# Fitting a nanobody to a helix of carbonic anhydrase

An exposed helix poses a mixed chemical problem. Greasy side chains sit a turn away from charged and polar ones, so a binder has to cover the former while leaving the latter with water or a hydrogen-bonding partner. The site here is such a helix, together with a neighbouring loop, on a carbonic anhydrase from Nitrososphaerota.

The target sequence: MFGTAISCMDGRIQEPIRRYITERFGLEHVDVITQPGIDGVLAGETTGGKSRIELIKCMLSISVNAHGSSTIVISGHYDCAGHPVSDEQHIHDIKKAVSRVKSWDGMSAIQVIGVWINKDWKVEVVA

The starting nanobody: DVQLVESGGGLVNPGGSLRLSCAASGRTLFMFITGWFRQAPGKEREFVVAILFNKVFKDAVSLEGRFTISRDNAKNTVYLQINSLRPEDTAVYYCASTNGIVNSKGIRSEDMTYWGQGTLVTVSS

The two are predicted to dock like this:
């Protein structure tokens, strides 16, 4: 059983996110989709973001279509170099990212969750 | 963006075979679900078979084993081999492609982003 992590490439958050997905949902494997500041990208807060969003969509489609992933976790995190905004702006962007991904065709049977990884590197559900 | 051109349709006798080709331009199909739909006269367009990497997506029609999909990445081309042709296989065959999410219970026309013009296959009765 596969889940999907859509997260920043930051090395500090990879294990916290993987552990959250595998333990919370009882999943064996996690596909990993990364870009710097990915919450901002999916929220539409990035210059030139259309091609980056299209790539994320393509990669998510592979995870869902080829691996049968039905649990998607989108994260933003504290101290993000790729999206250097306030914690509050990150949480706002994570919610927008979840709404965008949920709006894509074919997502109605797929669970999409937004999480914030705080200054203690703990996962907080925010959408 | 992506242009799809089918070829290989024609008139064949029952029991014969055809190989349809779908040549793509504009972008590589490497990361795309690409496959075939067909529409018989007076019928709804129906999914036949599609491929993504080494995964084949089949419908009831393709599960009979008469339809084989393959891909040549170097030519950016997807093929449909149809064997043991029957009159009920008479239809316009469409190539279609998407990099989006498809329906898990069966690929539908509305899941596809790009469409070819279609190629007519006629099986004499």
């Amino acid at each position: 059983m596969f889940g999907t992590a859509i997260s920043c490439m930051d090395g500090r958050i990879q294990e916290p996110i993987r552990r959250y997905i595998t333990e919370r949902f009882g999943l064996e494997h996690v596909d990993v989709i990364t870009q710097p500041g990915i919450d901002g990208v999916l929220a539409g807060e990035t210059t030139g973001g259309k091609s980056r969003i299209e790539l994320i969509k393509c990669m998510l489609s592979i995870s869902v279509n080829a691996h049968g992933s039905s649990t998607i976790v989108i994260s933003g995190h504290y101290d993000c170099a790729g999206h250097p905004v306030s914690d509050e702006q990150h949480i706002h962007d994570i919610k927008k990212a979840v709404s965008r991904v949920k709006s894509w065709d074919g997502m109605s049977a797929i669970q999409v969750i937004g999480v914030w990884i705080n200054k203690d590197w703990k996962v907080e559900v925010v959408a | 963006d992506v242009q799809l051109v089918e070829s290989g349709g024609g008139l064949v006798n029952p029991g014969g075979s055809l190989r349809l080709s779908c040549a793509a331009s504009g972008r590589t199909l490497f990361m795309f679900i690409t496959g075939w739909f067909r529409q018989a006269p007076g019928k709804e367009r129906e999914f036949v078979v599609a491929i993504l990497f080494n995964k084949v997506f089949k419908d009831a029609v393709s599960l009979e084993g008469r339809f084989t999909i393959s891909r040549d990445n170097a030519k950016n081309t997807v093929y449909l081999q149809i064997n043991s042709l029957r009159p009920e296989d008479t239809a316009v065959y469409y190539c279609a492609s998407t990099n989006g999410i498809v329906n898990s219970k069966g690929i539908r026309s509305e899941d596809m982003t790009y469409w070819g013009q279609g190629t007519l296959v006629t099986v004499s009765s």

All structures and outcomes here come from computation, and none has been measured. Residues are numbered sequentially along each chain, without an antibody numbering scheme.

The target's helix presents residues from Glu54 to Ala66, and its loop adds Asp105, Gly106 and Met107. The nanobody meets them with its three binding loops: CDR1 includes Met31 and Ile33, CDR2 includes Phe53 and Lys55, and CDR3 includes Asn99 through Val102. Each design is made from the best design so far and compared with it.

## Tyrosine in place of Ile33

Tyrosine in place of Ile33, in CDR1, is predicted to be harmful. The isoleucine rests against the target's Asn65, and with tyrosine the nanobody has no reliable predicted placement. The aromatic ring may be too large for this spot.

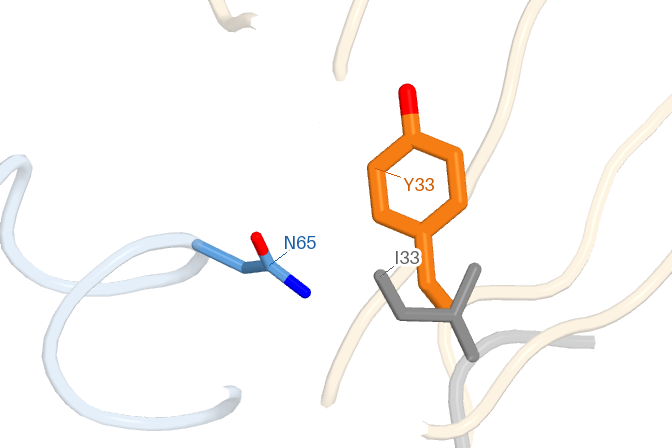
Tyrosine in place of Ile33 beside the target's Asn65, with the old side chain in gray, the new one in orange and the target in blue. Here and below, any dashes link polar atoms that lie close in one sampled model; some don't hold up in repeat predictions, and the text doesn't count them.

## Phenylalanine, glycine, valine and isoleucine at 28, 53, 101 and 102

This design puts phenylalanine in place of Thr28, glycine in place of Phe53, valine in place of Ile101 and isoleucine in place of Val102, and it is predicted to be deleterious. Beforehand, Phe53 covers the target's Ile62, Ile101 lies between helix and loop, and the backbone of Val102 bonds to the target's Asn65. Thr28 has no stable partner. The altered complex is too uncertain to read, so losing the ring at 53 is only one possible cause.

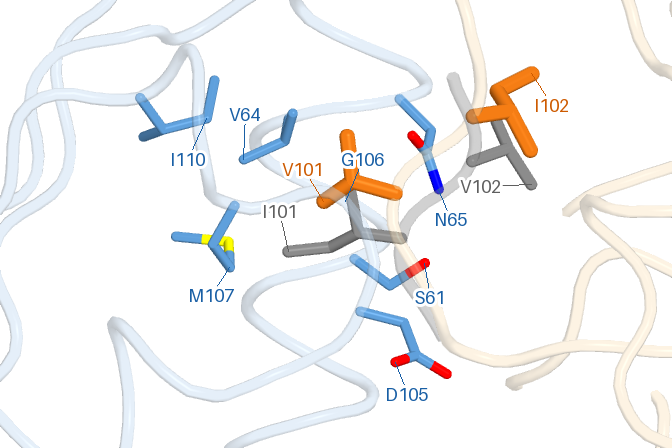
Valine in place of Ile101 and isoleucine in place of Val102, near the target's Ser61, Val64, Asn65 and Met107.

## Serine in place of Gly100

Serine in place of Gly100, in CDR3, is predicted to be neutral. Both residues hydrogen-bond to the target's Asn65 through their backbone, which probably explains why a small side chain is tolerated. The binder's Leu52 also gains contact with Asn65, without evident benefit, and the starting design stays the best so far.

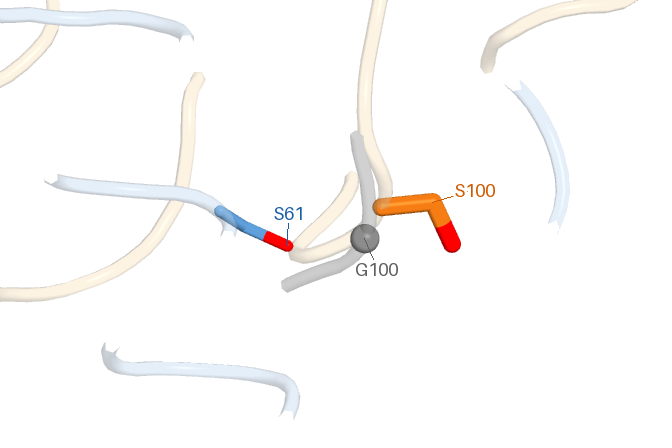
Serine in place of Gly100, with the target's Ser61.

## Phenylalanine in place of Thr28

On its own, phenylalanine in place of Thr28 is predicted to be harmless. Neither side chain keeps a contact with the target from this CDR1 position, so the ring apparently has nothing to bury itself against. The replacement is not kept.

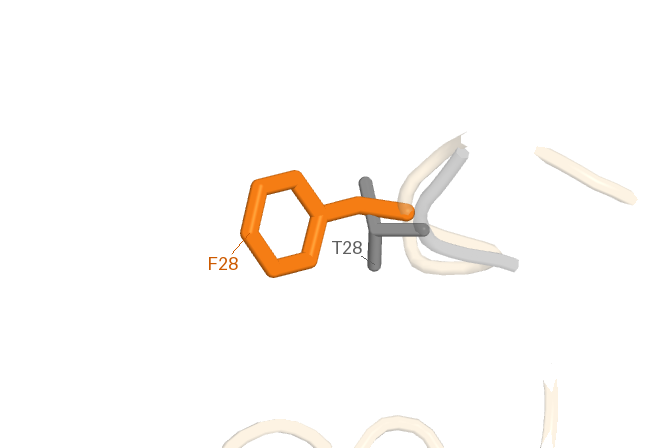
Phenylalanine in place of Thr28, with no target residue near enough to draw.

## Serine, histidine, leucine and alanine at 31, 53, 57 and 100

Serine in place of Met31, histidine in place of Phe53, leucine in place of Phe57 and alanine in place of Gly100 are together predicted to be very harmful. In the starting design, Met31 lies on the target's Cys58 and shares Ile62 with Phe53, while Phe57 grazes the target's Asn65 and Gly100 bonds to it.

No trustworthy arrangement emerges for the new design. Polar side chains at 31 and 53 would plausibly make a poor cover for a hydrophobic patch, although their effects cannot be separated from the others.

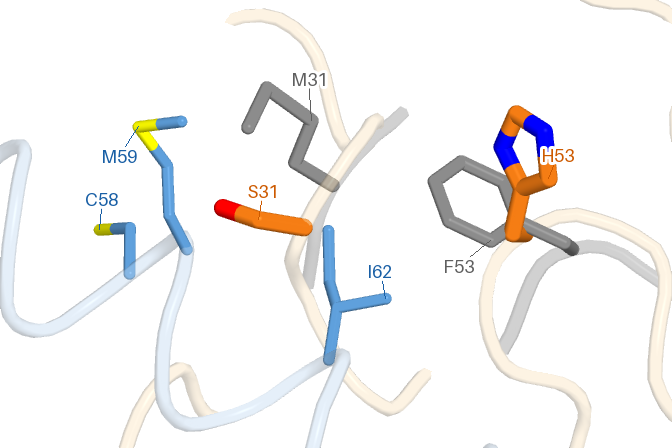
Serine in place of Met31 and histidine in place of Phe53, with the target's Cys58, Met59 and Ile62.

## Histidine in place of Lys55

In CDR2, histidine in place of Lys55 is predicted to be deleterious. Lysine donates a hydrogen bond to the backbone of the target's Asn65, near the end of the helix, where carbonyl groups often lack partners. Histidine is shorter and usually uncharged, so it may fail to make that bond, though its position cannot be modelled reliably.

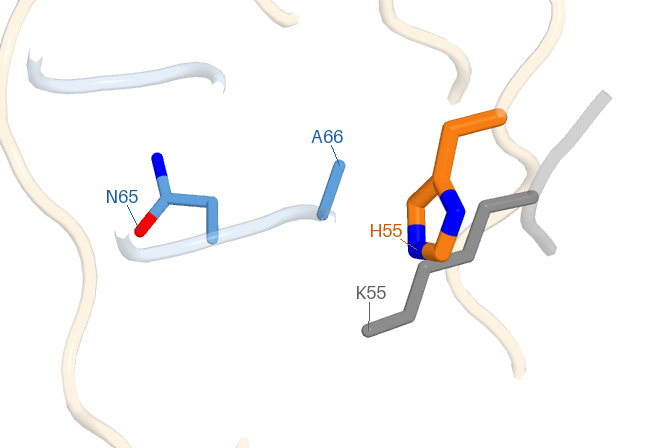
Histidine in place of Lys55, beside the target's Asn65 and Ala66.

## Asparagine in place of Ile33

Asparagine in place of Ile33 is predicted to be harmful. An amide could in principle pair with the target's Asn65, which the isoleucine touches, but no convincing complex results. Since tyrosine also fares poorly, this position may need a compact, nonpolar side chain even beside a polar neighbour.

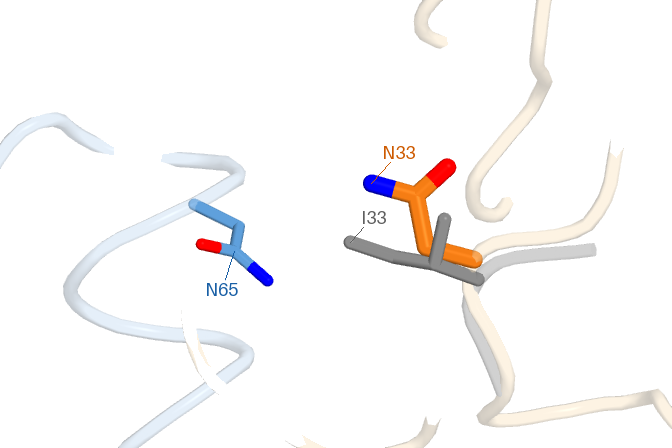
Asparagine in place of Ile33, with the target's Asn65.

## Alanine in place of Leu52

Alanine in place of Leu52, in CDR2, is predicted to be deleterious. The leucine only brushes the target's Ile62, Asn65 and Ala66, yet trimming it leaves the nanobody's placement uncertain. Such light contacts do not explain the loss. Perhaps the leucine also supports neighbouring binder side chains.

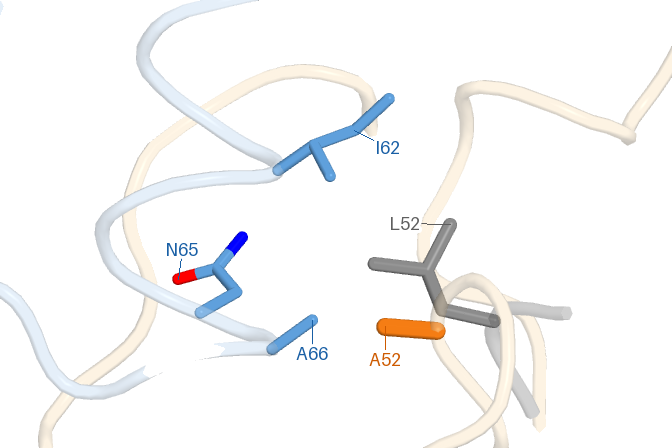
Alanine in place of Leu52, near the target's Ile62, Asn65 and Ala66.

## Asparagine in place of Ile101

Putting asparagine in place of Ile101 is predicted to be harmful. This CDR3 isoleucine nestles among the target's Ser61, Val64, Gly106 and Met107, spanning helix and loop. Asparagine yields no dependable structure. It is similar in size, so the likely cost is taking an amide out of water and into a largely nonpolar recess.

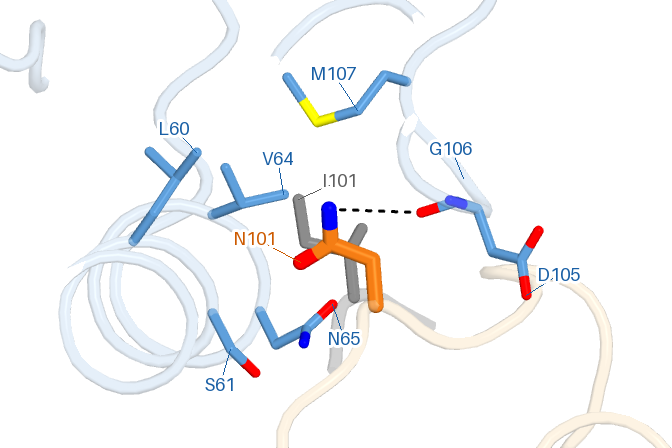
Asparagine in place of Ile101, among target residues including Ser61, Val64, Gly106 and Met107.

## Valine, serine and two arginines at 33, 57, 99 and 100

The combination of valine in place of Ile33, serine in place of Phe57 and arginine in place of both Asn99 and Gly100 is predicted to be strongly deleterious. Originally, Ile33 and, more lightly, Phe57 touch the target's Asn65. Asn99 and Gly100 lie close enough to the helix for their backbones to bond to its Ser61 and Asn65, respectively.

Two long, charged side chains may not fit so close an approach. The new contacts are unresolved, however, and no single replacement can be blamed.

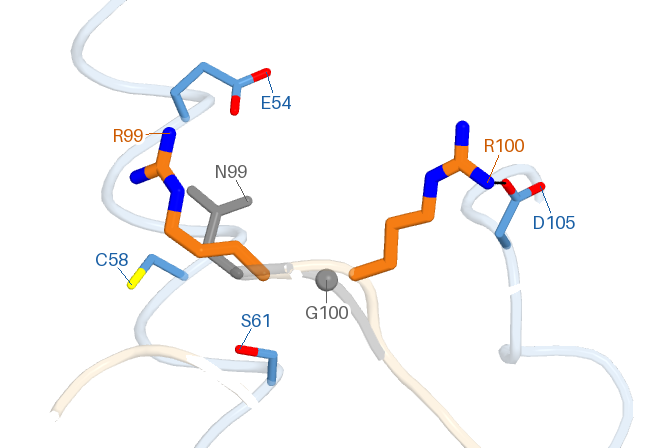
Arginine in place of both Asn99 and Gly100, with the target's Glu54, Cys58, Ser61 and Asp105.

## Leucine in place of Phe53

Leucine in place of Phe53, in CDR2, is predicted to be beneficial. Both side chains sit against the target's Ile62, so the contacts alone do not account for the gain. A smaller, branched hydrocarbon may fit that isoleucine more comfortably than a flat ring does. This becomes the best design so far, and Leu53 is carried forward.

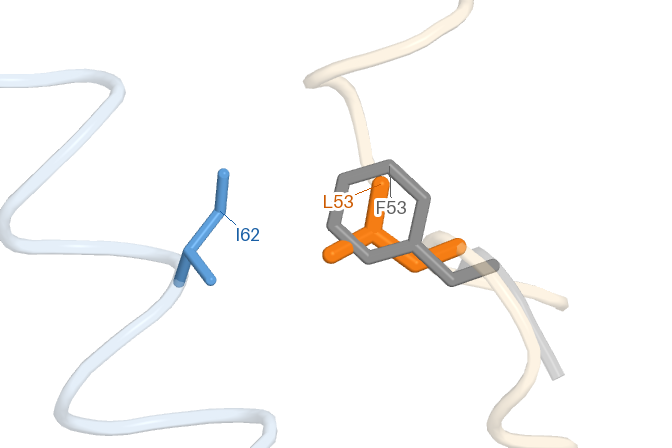
Leucine in place of Phe53, beside the target's Ile62.

## Valine in place of Ile101

Valine in place of Ile101 is predicted to be neutral. One carbon smaller, it still touches the target's Val64 and Gly106 but loses Ser61 and Met107. The binder's Gly100 also gives up a backbone hydrogen bond to Ser61. Set beside the asparagine result, this suggests that nonpolar character matters more here than exact size. The best design so far keeps isoleucine.

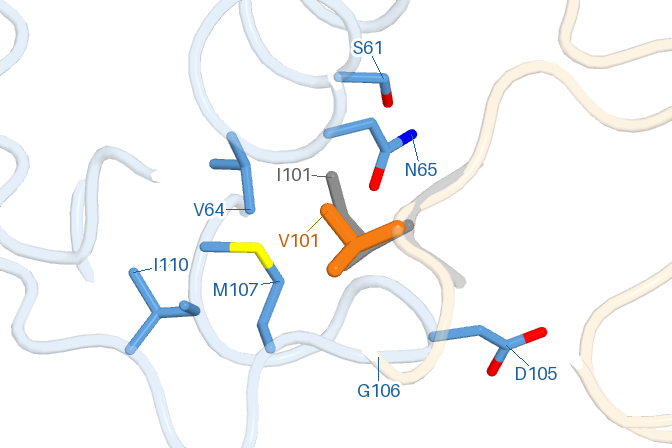
Valine in place of Ile101, with target residues including Ser61, Val64, Gly106 and Met107.

## Phenylalanine in place of Thr28, alongside Leu53

With Leu53 now in the binder, phenylalanine in place of Thr28 is again predicted to be harmless. Neither residue forms a lasting contact with the target, and the best design so far is unchanged.

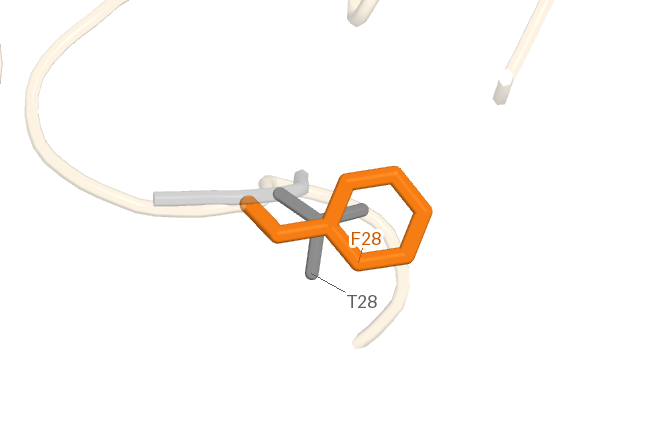
Phenylalanine in place of Thr28, with no target residue within drawing distance.

## Phenylalanine, tyrosine, serine and valine at 28, 32, 100 and 101

A design with phenylalanine in place of Thr28, tyrosine in place of Phe32, serine in place of Gly100 and valine in place of Ile101 is predicted to be very helpful. In CDR1, Tyr32 keeps the old ring's contact with the target's Cys58 and adds a hydrogen bond to Glu54, a natural partner for a hydroxyl group. Phe28 still has no steady contact.

In CDR3, Val101 loses the target's Ser61, retains Val64, Gly106 and Met107, and gains a backbone-to-backbone hydrogen bond with Asp105. Ser100 preserves the bond to the target's Asn65, while the backbones at 99 and 100 both let go of Ser61.

Tyr32 is a tempting explanation, because the other replacements are each neutral alone. It is never tested by itself, though, and the CDR3 changes may cooperate to seat the binder against the target's loop. All four are carried forward in the new best design so far.

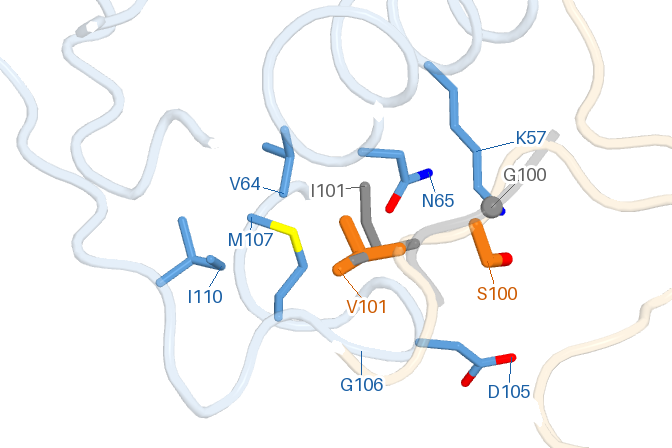
Valine in place of Ile101 and serine in place of Gly100, near the target's Val64, Asn65, Asp105, Gly106 and Met107.

## Methionine, asparagine, tyrosine and threonine at 99 through 102

Methionine in place of Asn99, asparagine in place of Ser100, tyrosine in place of Val101 and threonine in place of Val102 are jointly predicted to be highly deleterious. Before the change, Asn99 hydrogen-bonds to the target's Glu54 and leans on Lys57 and Cys58. Val101 fits against the target's loop, and the backbones on either side of it bond to the target's Asn65.

The new design cannot be placed with confidence. Methionine lacks asparagine's hydrogen-bond donor and tyrosine may overfill the recess, but either explanation remains an inference.

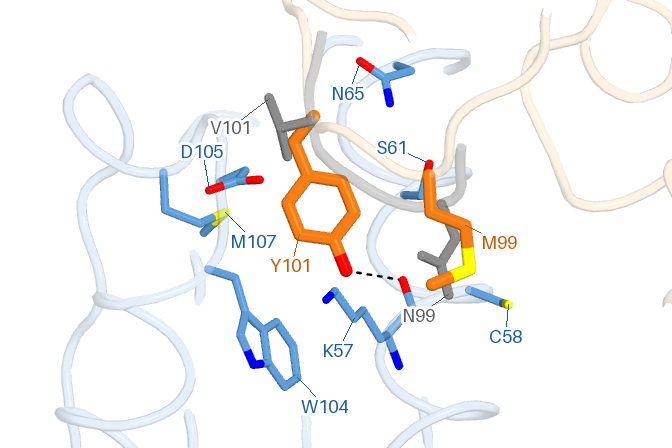
Tyrosine in place of Val101 and methionine in place of Asn99, with target residues including Lys57, Cys58, Asp105 and Met107.

## Lysine, tyrosine, threonine and glutamate at 27, 52, 100 and 114

This design has lysine in place of Arg27, tyrosine in place of Leu52, threonine in place of Ser100 and glutamate in place of Tyr114, and it is predicted to be very harmful. In CDR1, Lys27 does not keep arginine's salt bridge to the target's Glu54. In CDR3, Glu114 loses tyrosine's faint contact with that same residue and may repel it.

There are new contacts too. Tyr52 stays on the target's Ile62, bonds to its backbone and reaches Asn65. Thr100 keeps its bond to Asn65 and touches the target's Asp105, while the binder's Asn99 regains its bond to Ser61.

Meanwhile, the binder's Met31 loses the target's Met59 and Ile62, and Ile33 loses Asn65. The bulkier residues may push CDR1 away from the helix, costing more than their own contacts repay. None of these replacements is kept.

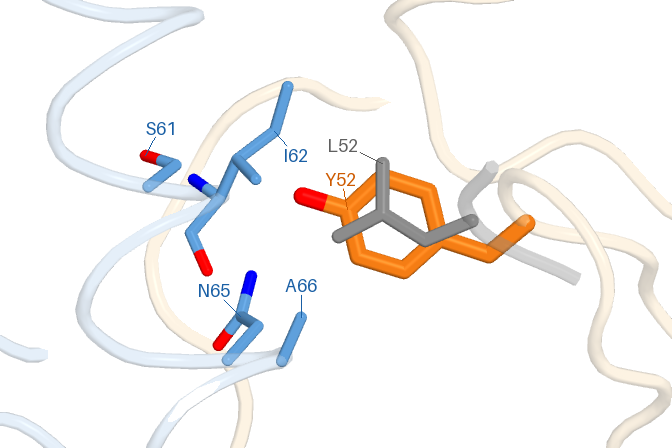
Tyrosine in place of Leu52, with the target's Ser61, Ile62, Asn65 and Ala66.

## What this target wants from a binder

The best design overall: DVQLVESGGGLVNPGGSLRLSCAASGRFLFMYITGWFRQAPGKEREFVVAILLNKVFKDAVSLEGRFTISRDNAKNTVYLQINSLRPEDTAVYYCASTNSVVNSKGIRSEDMTYWGQGTLVTVSS

It differs from the start by Phe28, Tyr32, Leu53, Ser100 and Val101. Together these replacements are predicted to be strongly beneficial, although confidence in the modelled interface is only moderate.

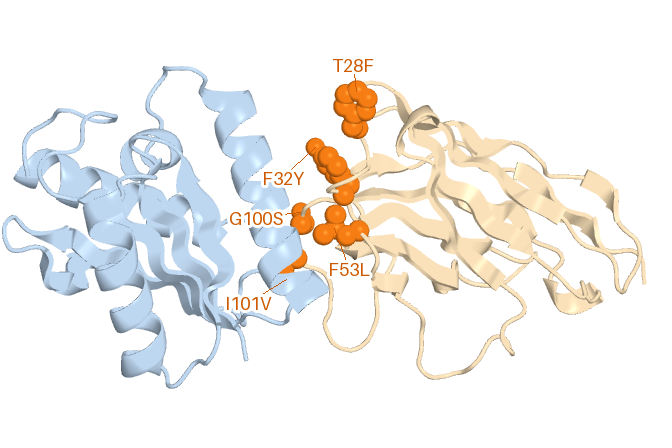
The whole final complex, with the target in pale blue, the binder in pale orange and the side chains that differ from the start as orange spheres.

The predictions favor a nonpolar cover for the middle of the helix. The binder's Met31 spans the target's Leu55, Cys58, Met59 and Ile62, and leucines at 52 and 53 close around Ile62.

They also favor polar partners at both ends. The target's Glu54 receives a salt bridge from Arg27 and hydrogen bonds from Tyr32 and Asn99, though none of these is tested in isolation. The target's Asn65 is flanked by Ile33 and Phe57 and bonded by Lys55 and the backbones at 100 and 102. In CDR3, the favored pattern is glycine or serine at 100, followed by valine or isoleucine at 101 to reach between helix and loop. Position 28 appears to matter little.

The replacements to avoid, on these predictions, are tyrosine or asparagine at 33, alanine at 52, histidine at 55 and asparagine at 101. The combined designs argue more tentatively against polar residues at 31 and 53, extra bulk at 52 or at 99 through 101, and any new contact that comes at the expense of CDR1's hold on the helix.